The target is toxin RelE from Alphaproteobacteria: MQIVSKKTLVAFWTRHPQAKGPLTAWYLAVDKVEWKTSADIKNQFGANVDFVSDNRAIFDIAGNKYRVIVHVSYTYKRVLIKFVGTHAEYAR

The starting binder was a nanobody, numbered here sequentially along its chain: QLQLVESGGGLVQAGGSLRLSCTASGSYDVIGWFRQGPGKEREFVAVIFAEGGGTYYVDSVKGRFTISRDNAKNTLYLQMNSLKSEDTAVYYCAAMGAGDNYTSYWGKGTRVTVSS

Predicted structure:
């Protein structure tokens, strides 16, 4: 998948150095694959992904420490990063 | 353009050890290992950062696998100890380019088979 707004990840882990490892692992995993449907995402990430309206997915990173929210375009094979934050920042 | 070449895969008995190598042709910000088992999706194993040498592992390999690198040889290592049959996979070297180069680079993989 082509990941759009990678700068959002870099900005976040610059402020949160402990997130750099887990978020880099997520980035590399997503960049390599092509998702045809949400089933492919669920097969890859299991309990660490939830789906919401408007083709959005919510990823749990590093055992609920961080959240990544994306919009997925299956037609264009694109992932737009909408939000990166701690679990507490997401709940706000 | 970063090229990654893996080596060191093979057949090993459960409980055994194996060391994988990955030689990189250029600079990167982070480099690591992924694996793909039979009938499974490619999964994260471990990464090491060029700056500071920080590491991150998937929980299933912690205490058994050690990621390291030799900067003089621009070579990444994965020491795999206490191997289990579920560690059977093709192991891929992967890197994120240096600086503002967010492109991911991947090797062709090296096969590891763990027999019981």
């Amino acid at each position: 998948m082509q990941i759009v707004s990678k700068k959002t990840l870099v900005a976040f882990w610059t402020r949160h150095p402990q997130a750099k490892g887990p978020l880099t692992a997520w980035y590399l995993a997503v960049d390599k694959v092509e998702w045809k449907t949400s089933a492919d995402i669920k097969n890859q990430f299991g309990a660490n992904v939830d789906f919401v309206s408007d083709n959005r997915a919510i990823f749990d990173i590093a055992g609920n420490k961080y959240r990544v929210i994306v919009h997925v375009s299956y037609t264009y094979k694109r992932v737009l990063i909408k939000f990166v934050g701690t679990h507490a920042e997401y709940a706000r | 353009q970063l090229q990654l070449v893996e080596s060191g895969g093979g057949l090993v008995q459960a409980g055994g050890s194996l060391r994988l190598s990955c030689t990189a042709s250029g600079s990167y910000d982070v480099i690591g290992w992924f694996r793909q088992g039979p009938g499974k999706e490619r999964e994260f194993v471990a990464v090491i950062f060029a700056e500071g040498g920080g590491t991150y592992y998937v929980d299933s390999v912690k205490g058994r696998f050690t990621i390291s690198r030799d900067n003089a040889k621009n070579t990444l290592y994965l020491q795999m100890n206490s191997l289990k049959s579920e560690d059977t996979a093709v192991y891929y070297c992967a890197a994120m380019g240096a600086g503002d180069n967010y492109t991911s680079y991947w090797g062709k993989g090296t096969r590891v088979t763990v027999s019981s």

All structures and binding outcomes below were computed rather than measured.

The first mutant made two changes to the binder, M96L+S104H. M96 had rested against the target's Y27, and S104 had hydrogen-bonded to the target's D31. The predicted outcome for binding was a steep decline. The mutant could not be placed reliably on the target, leaving no way to tell from its contacts which substitution was responsible. The starting design remained the reference, the best design so far and the basis for the next mutant.

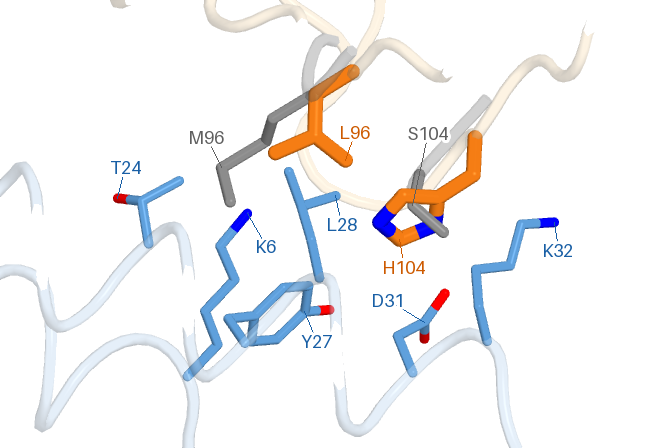
M96L+S104H near target Y27, L28 and D31, with old side chains in gray, new ones in orange and target residues in blue. These views use one predicted model apiece and draw its polar contacts as dashes; some don't hold up in repeat predictions, and the text doesn't count them.

A98Y put a large aromatic side chain where the binder's alanine had no lasting contact with the target. The prediction suggested essentially unchanged binding, and the reference stayed. The tyrosine found no steady partner either. Elsewhere, binder D29 gained a salt bridge to target K20, and the backbone of binder N101 gained a hydrogen bond to target K6, with no evident net benefit.

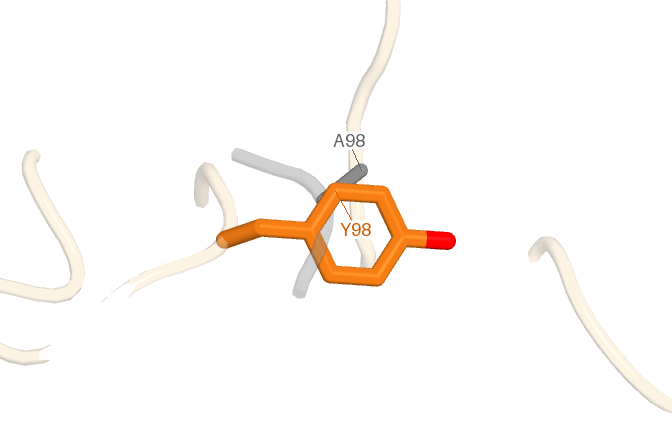
A98Y on the binder, with no target residue near enough to draw.

Y56F removed the hydroxyl from a binder tyrosine that lay against target G21 and P22. In the model, this mutant performed worse than the reference, and its binding position became uncertain. Since phenylalanine keeps the ring, the hydroxyl appears to matter, although the original contacts showed no hydrogen bond to the target that would explain why.

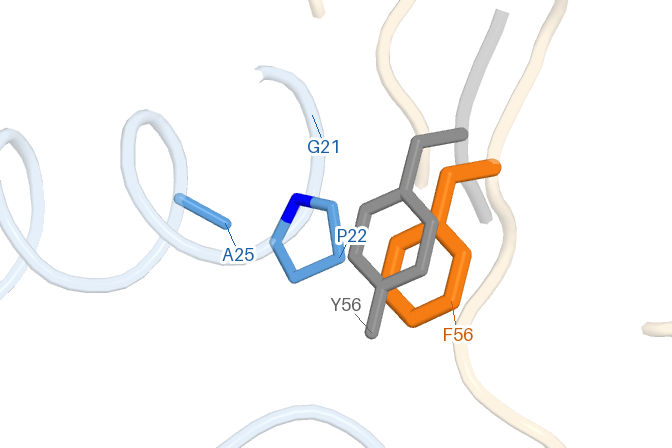
Y56F beside target G21, P22 and A25.

V30H+A95M enlarged two small binder residues: V30, which sat against target T24, and A95, which only grazed target L28. The model said the pair greatly weakened the interface. No dependable complex emerged. Crowding is a plausible cause, though it could have arisen at either site.

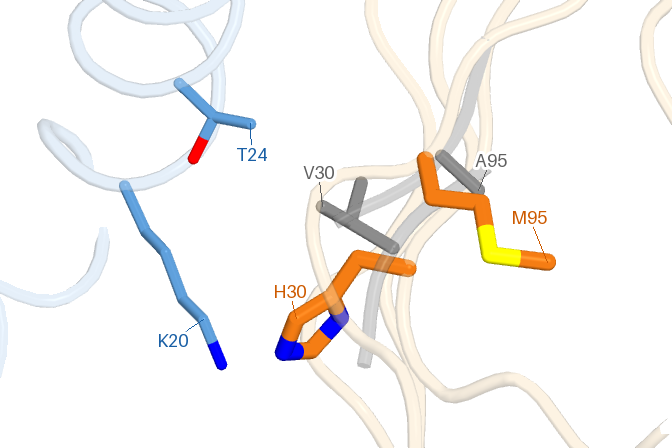
V30H+A95M laid onto the reference's pose, with target K20 and T24.

V30Y+Y56F changed the binder's valine at target T24 together with its tyrosine at target G21 and P22. With both engineered in, the target was expected to find the nanobody a far looser partner. The model settled on no clear arrangement. Y56F alone had done less harm, which suggests that a bulky ring at position 30 added to the damage.

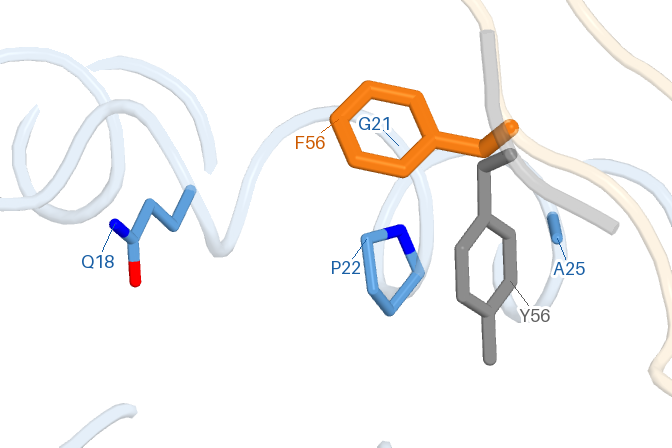
The Y56F substitution of this pair, near target Q18, G21, P22 and A25.

Another double change, V30N+M96F, put a polar amide in place of the valine touching target T24 and a rigid ring in place of the methionine touching target Y27. The computed result was a sharp drop in binding. There was no trustworthy pose to inspect, so lost hydrophobic contact at position 30 and a poor fit at 96 both remained possible.

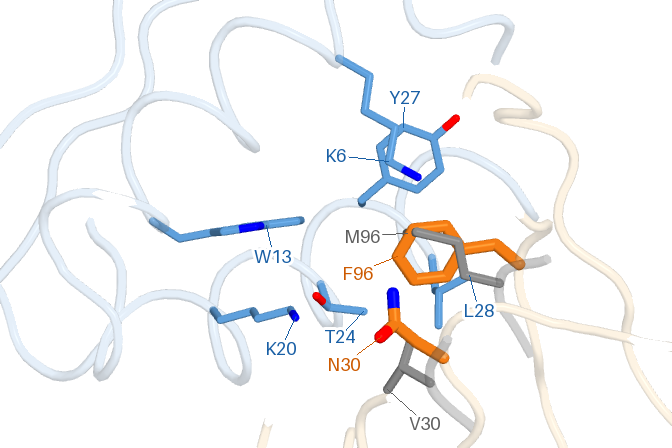
V30N+M96F among target residues including K20, T24, Y27 and L28.

Y56G stripped away the whole binder side chain that had covered target G21 and P22. Modelling suggested much poorer binding and gave no convincing placement. Glycine and proline offer a compact surface for a flat ring to lie on, and losing that cover probably explains why this cost more than removing the hydroxyl alone.

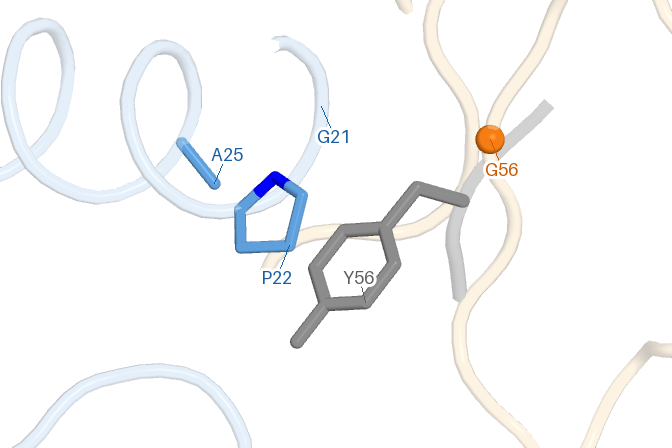
Y56G opposite target G21, P22 and A25.

M96L, now on its own, exchanged the binder's flexible methionine at target Y27 for a branched side chain of similar size. This mutant was predicted to perform better than the reference, and it took over that role. L96 kept the contact with Y27 and also reached target L28, so its branched tip seems to suit this hydrophobic patch. In hindsight, the trouble in the first mutant likely came from S104H, alone or in combination with the leucine.

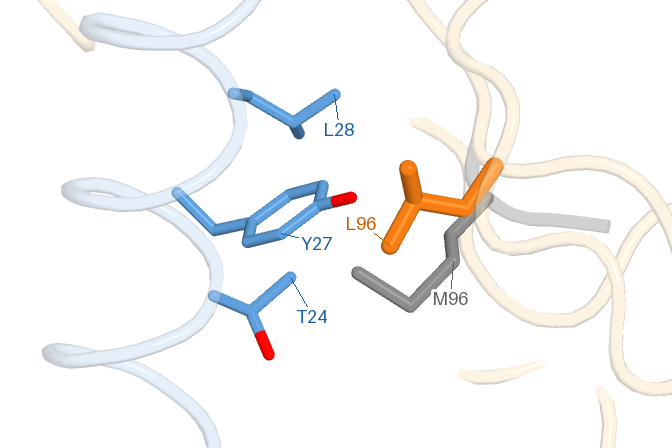
M96L with target T24, Y27 and L28.

G54S+Y102W came next. Binder G54 had no steady partner, while Y102 lay against target V10 and Y27 and hydrogen-bonded to Y27 through its own backbone. According to the model, the pair strengthened the interface, and both substitutions joined M96L in the reference. W102 preserved the tyrosine's contacts and added target K6 and W13, whereas S54 remained unengaged. The broader ring system of tryptophan is the likelier source of the gain, but this mutant did not separate the two.

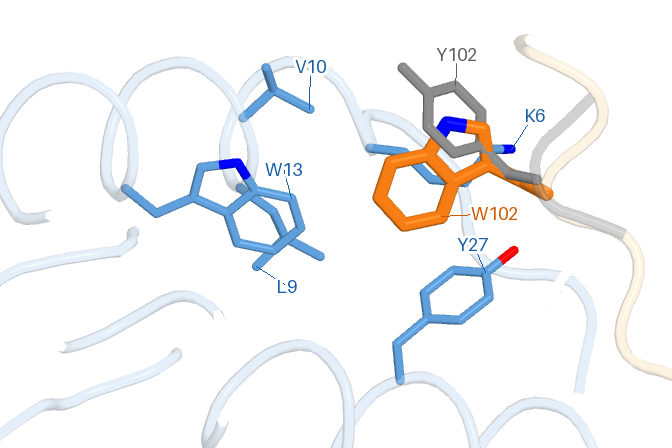
Y102W amid target K6, L9, V10, W13 and Y27.

V30S+S104V made one binder site more polar and another less so, replacing the valine against target T24 and the serine bonded to target D31. Built this way, the nanobody was predicted to be a looser partner. S30 hardly reached T24. V104 touched target Y27, L28 and D31 but could not supply the hydrogen bond, and binder L96 and W106 both lost contact with L28. The new valine may have displaced useful packing, and a salt bridge from binder D29 to target K20 did not make up the losses.

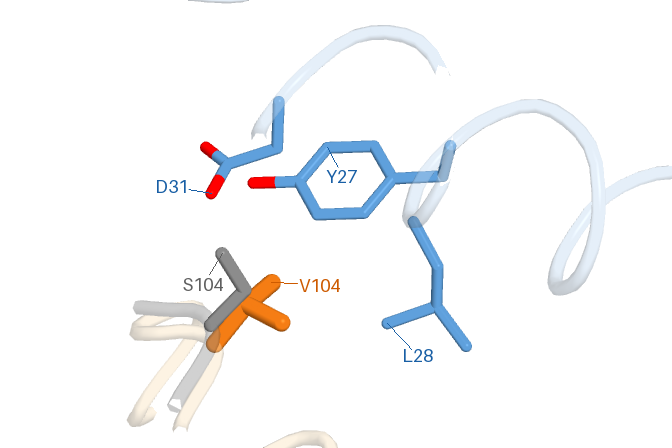
S104V next to target Y27, L28 and D31.

F49Y+Y56F added a hydroxyl to one binder ring and took one from another. F49 had covered target K20, G21 and T24, and Y56 had covered G21, P22 and A25. The outcome was a large decline in predicted binding. Y49 kept its neighbours and even added hydrogen bonds to T24 and the backbone of K20, while F56 lost A25. Burying a hydroxyl means pulling it from water, so the new bonds may have earned little, and Y56F had already been unfavorable alone.

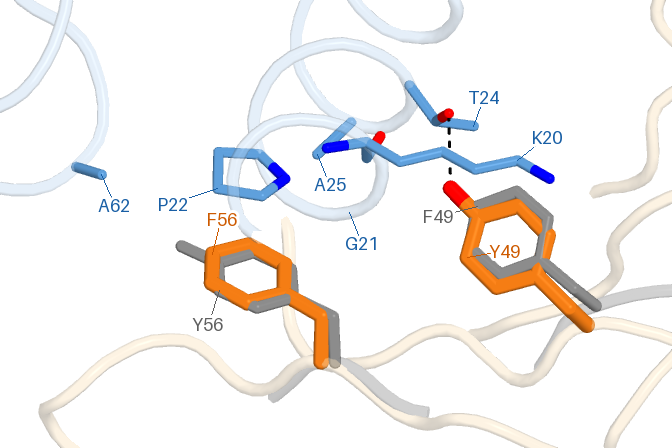
F49Y+Y56F around target K20, G21, P22, T24 and A25.

F49Y+W102H combined the same change over target K20, G21 and T24 with a replacement for the tryptophan spanning target K6, V10, W13 and Y27. The calculation pointed to poorer binding. Y49 hydrogen-bonded to the target backbone at P17, K20 and G21 but left T24. H102 kept the backbone bond to Y27 yet packed only against V10, and binder L96 let go of target L28. Lost nonpolar contact probably outweighed the gains, which again included the salt bridge to target K20.

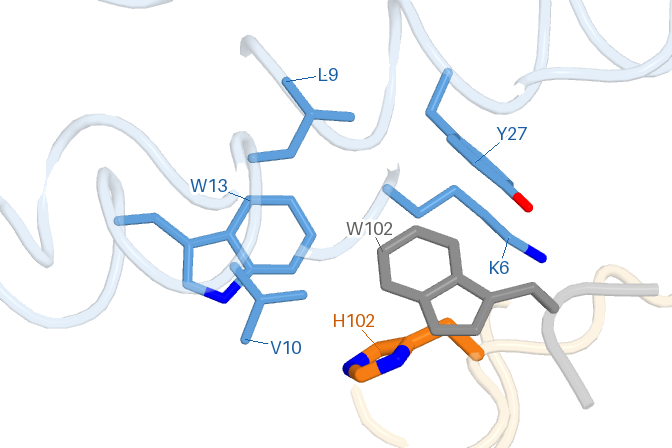
The W102H substitution of this pair, with target K6, L9, V10, W13 and Y27.

Y56F+L96Q altered the binder's ring on target G21, P22 and A25 and its leucine on target Y27 and L28. The mutant fared far worse than the reference in the prediction, with no well-defined binding position. A polar glutamine would seem a poor match for those two hydrophobic neighbours, though its effect was entangled with that of Y56F.

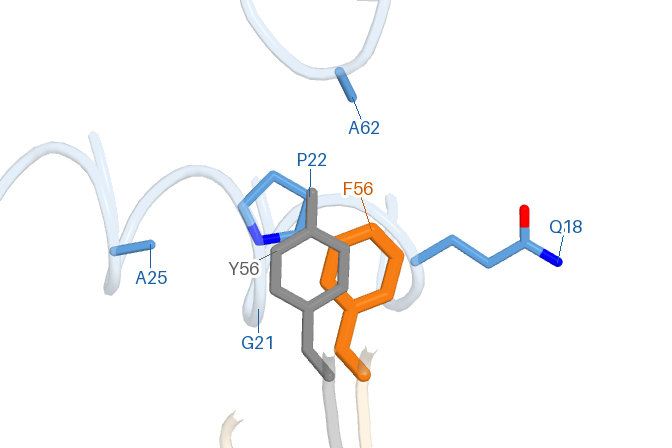
Y56F with target Q18, G21, P22, A25 and A62.

A98Y+N101T changed two binder loop residues, neither of which had a persistent contact with the target. The model said this strengthened the interface, and both were carried into the reference. Neither new side chain engaged the target steadily, so the contacts do not explain the gain. The pair might influence the shape of the loop carrying L96 and W102. A98Y had been neutral alone, which hints at a role for N101T, but that comparison was made in the starting design.

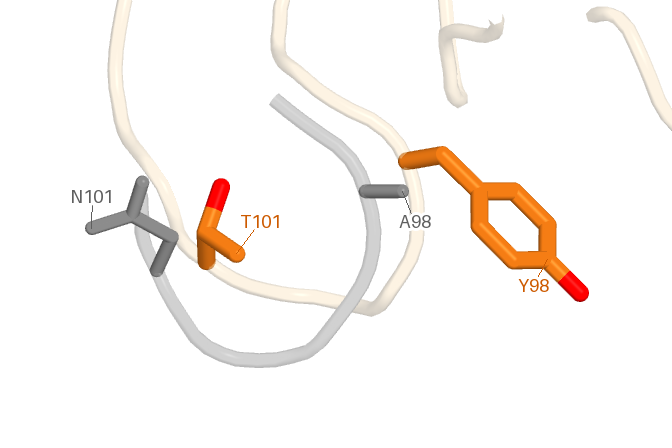
A98Y+N101T, with no target residue close enough to appear.

F49D+S104H replaced the binder's ring on target K20, G21 and T24 with a short acid, and its serine at target D31 with histidine. The target was predicted to find this a much looser partner. D49 made no stable contact, despite the nearby lysine, and binder Y56 and E41 lost contacts too. H104 still hydrogen-bonded to D31 and also touched target Y27 and L28. Losing the ring is a likely cause, although S104H was already suspect.

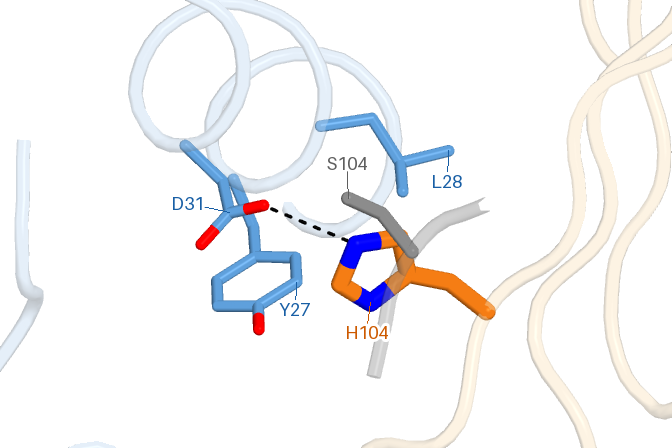
S104H alongside target Y27, L28 and D31.

F49E+S104Y changed the same binder sites, with a longer acid for the ring on target K20, G21 and T24 and a tyrosine for the serine bonded to D31. Computed binding fell steeply. The nanobody shifted on the target, E49 touched only G21, and Y104 leaned on target Y27 and L28 without the bond to D31. Binder L96 lost Y27, and Y56 lost G21. Charge at 49 and bulk at 104 may both have disturbed the fit.

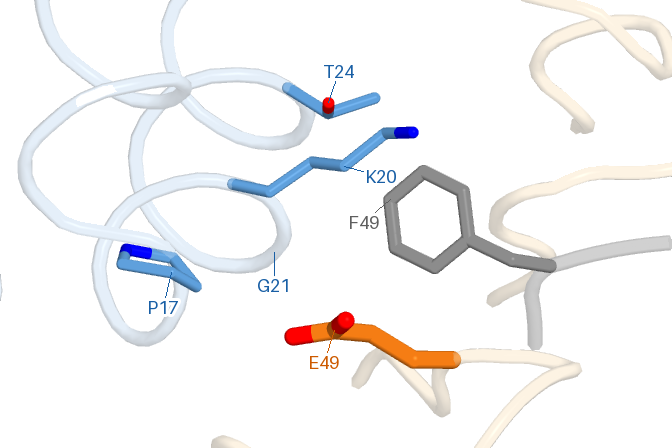
F49E near target P17, K20, G21 and T24.

W102Y+S104T restored the binder's original tyrosine and added a methyl group to the serine bonded to target D31. In the reference, W102 by now touched target K6, L9, V10, W13 and Y27. The prediction indicated far poorer binding, and no reliable pose was found. A smaller ring presumably covered less of that patch, while threonine's branch may have crowded its neighbours.

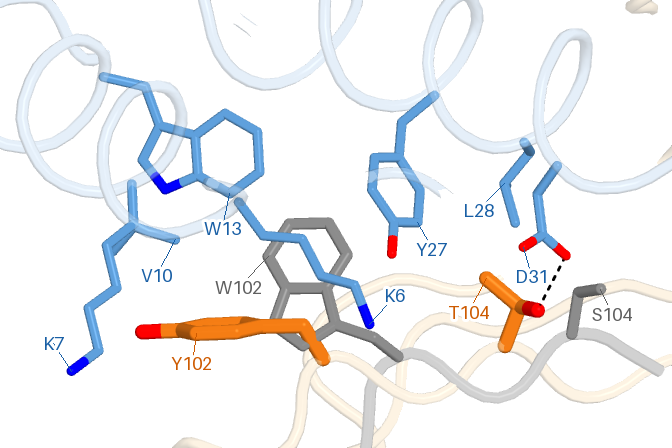
W102Y+S104T with target residues including V10, W13, Y27, L28 and D31.

F49Y+W102Y put tyrosine at two aromatic binder sites, one over target K20, G21 and T24 and the other over K6, L9, V10, W13 and Y27. As modelled, the mutant performed far worse than the reference. Y49 bonded to the target backbone at P17 and G21 but again gave up T24. Y102 retained its backbone bond while packing against just K6 and V10, and binder L96 and E41 also lost contacts. Once more, added polar bonds apparently could not replace close packing.

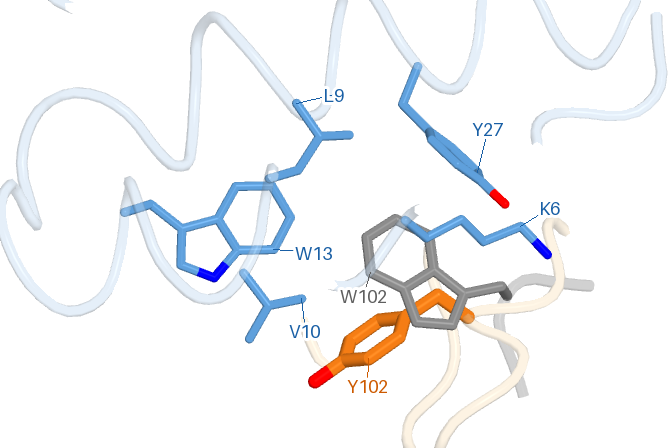
W102Y facing target K6, L9, V10, W13 and Y27.

W102H alone put a smaller, more polar ring in place of the binder's tryptophan on target K6, L9, V10, W13 and Y27. The model said it severely weakened the interface. The backbone hydrogen bond to Y27 survived, and binder T101 gained one to K6, but all the packing at position 102 disappeared and binder F49 slipped off target T24. As a single substitution, this was the clearest evidence that tryptophan's broad surface matters here.

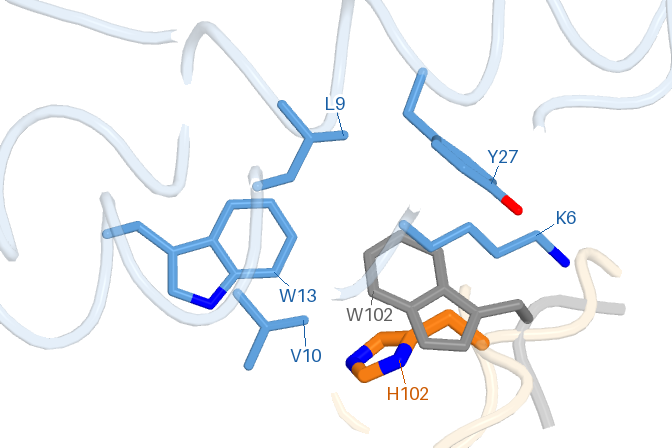
W102H beside target K6, L9, V10, W13 and Y27.

The best design overall carried G54S+M96L+A98Y+N101T+Y102W. Its interface was modelled with confidence, and it was predicted to bind far better than the starting nanobody.

Its sequence: QLQLVESGGGLVQAGGSLRLSCTASGSYDVIGWFRQGPGKEREFVAVIFAEGGSTYYVDSVKGRFTISRDNAKNTLYLQMNSLKSEDTAVYYCAALGYGDTWTSYWGKGTRVTVSS

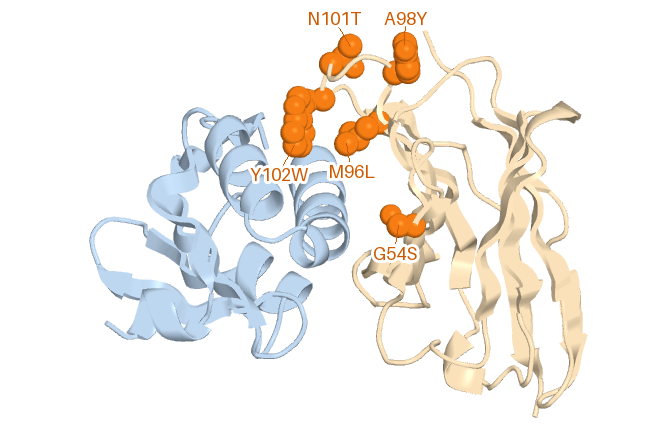
The whole final complex, with the target in pale blue, the binder in pale orange and side chains that differ from the start as orange spheres.

For this target, the predictions favor a binder that lays aromatic and hydrophobic side chains across RelE's helices. The best-supported choices are tryptophan at binder position 102, covering target K6, L9, V10, W13 and Y27; leucine at 96, bridging Y27 and L28; and tyrosine at 56, hydroxyl included, over G21 and P22. They also favor keeping phenylalanine at 49 against target K20, G21 and T24, a compact valine at 30 against T24, and a small serine at 104 to hydrogen-bond with D31. Every mutant that changed one of these three did worse, though each carried a second substitution.

Binder F34, F44 and W106 extend the packing over target A25, L28, A29 and K32, and binder E41 touches N43 and Q44, but none of these was varied. The binder's S54, Y98 and T101 arrived in favorable pairs without steady contacts of their own, so any contribution is probably indirect.

The predictions argue against smaller rings at 102 or trimming Y56 and, less directly, against an acid or hydroxyl at 49, a polar residue at 96, extra bulk at 104, and bulky or polar residues at 30. They also caution against trading packing for polar contacts: neither the extra hydrogen bonds from binder Y49 nor the recurring salt bridge from binder D29 to target K20 ever came with an improvement in predicted binding.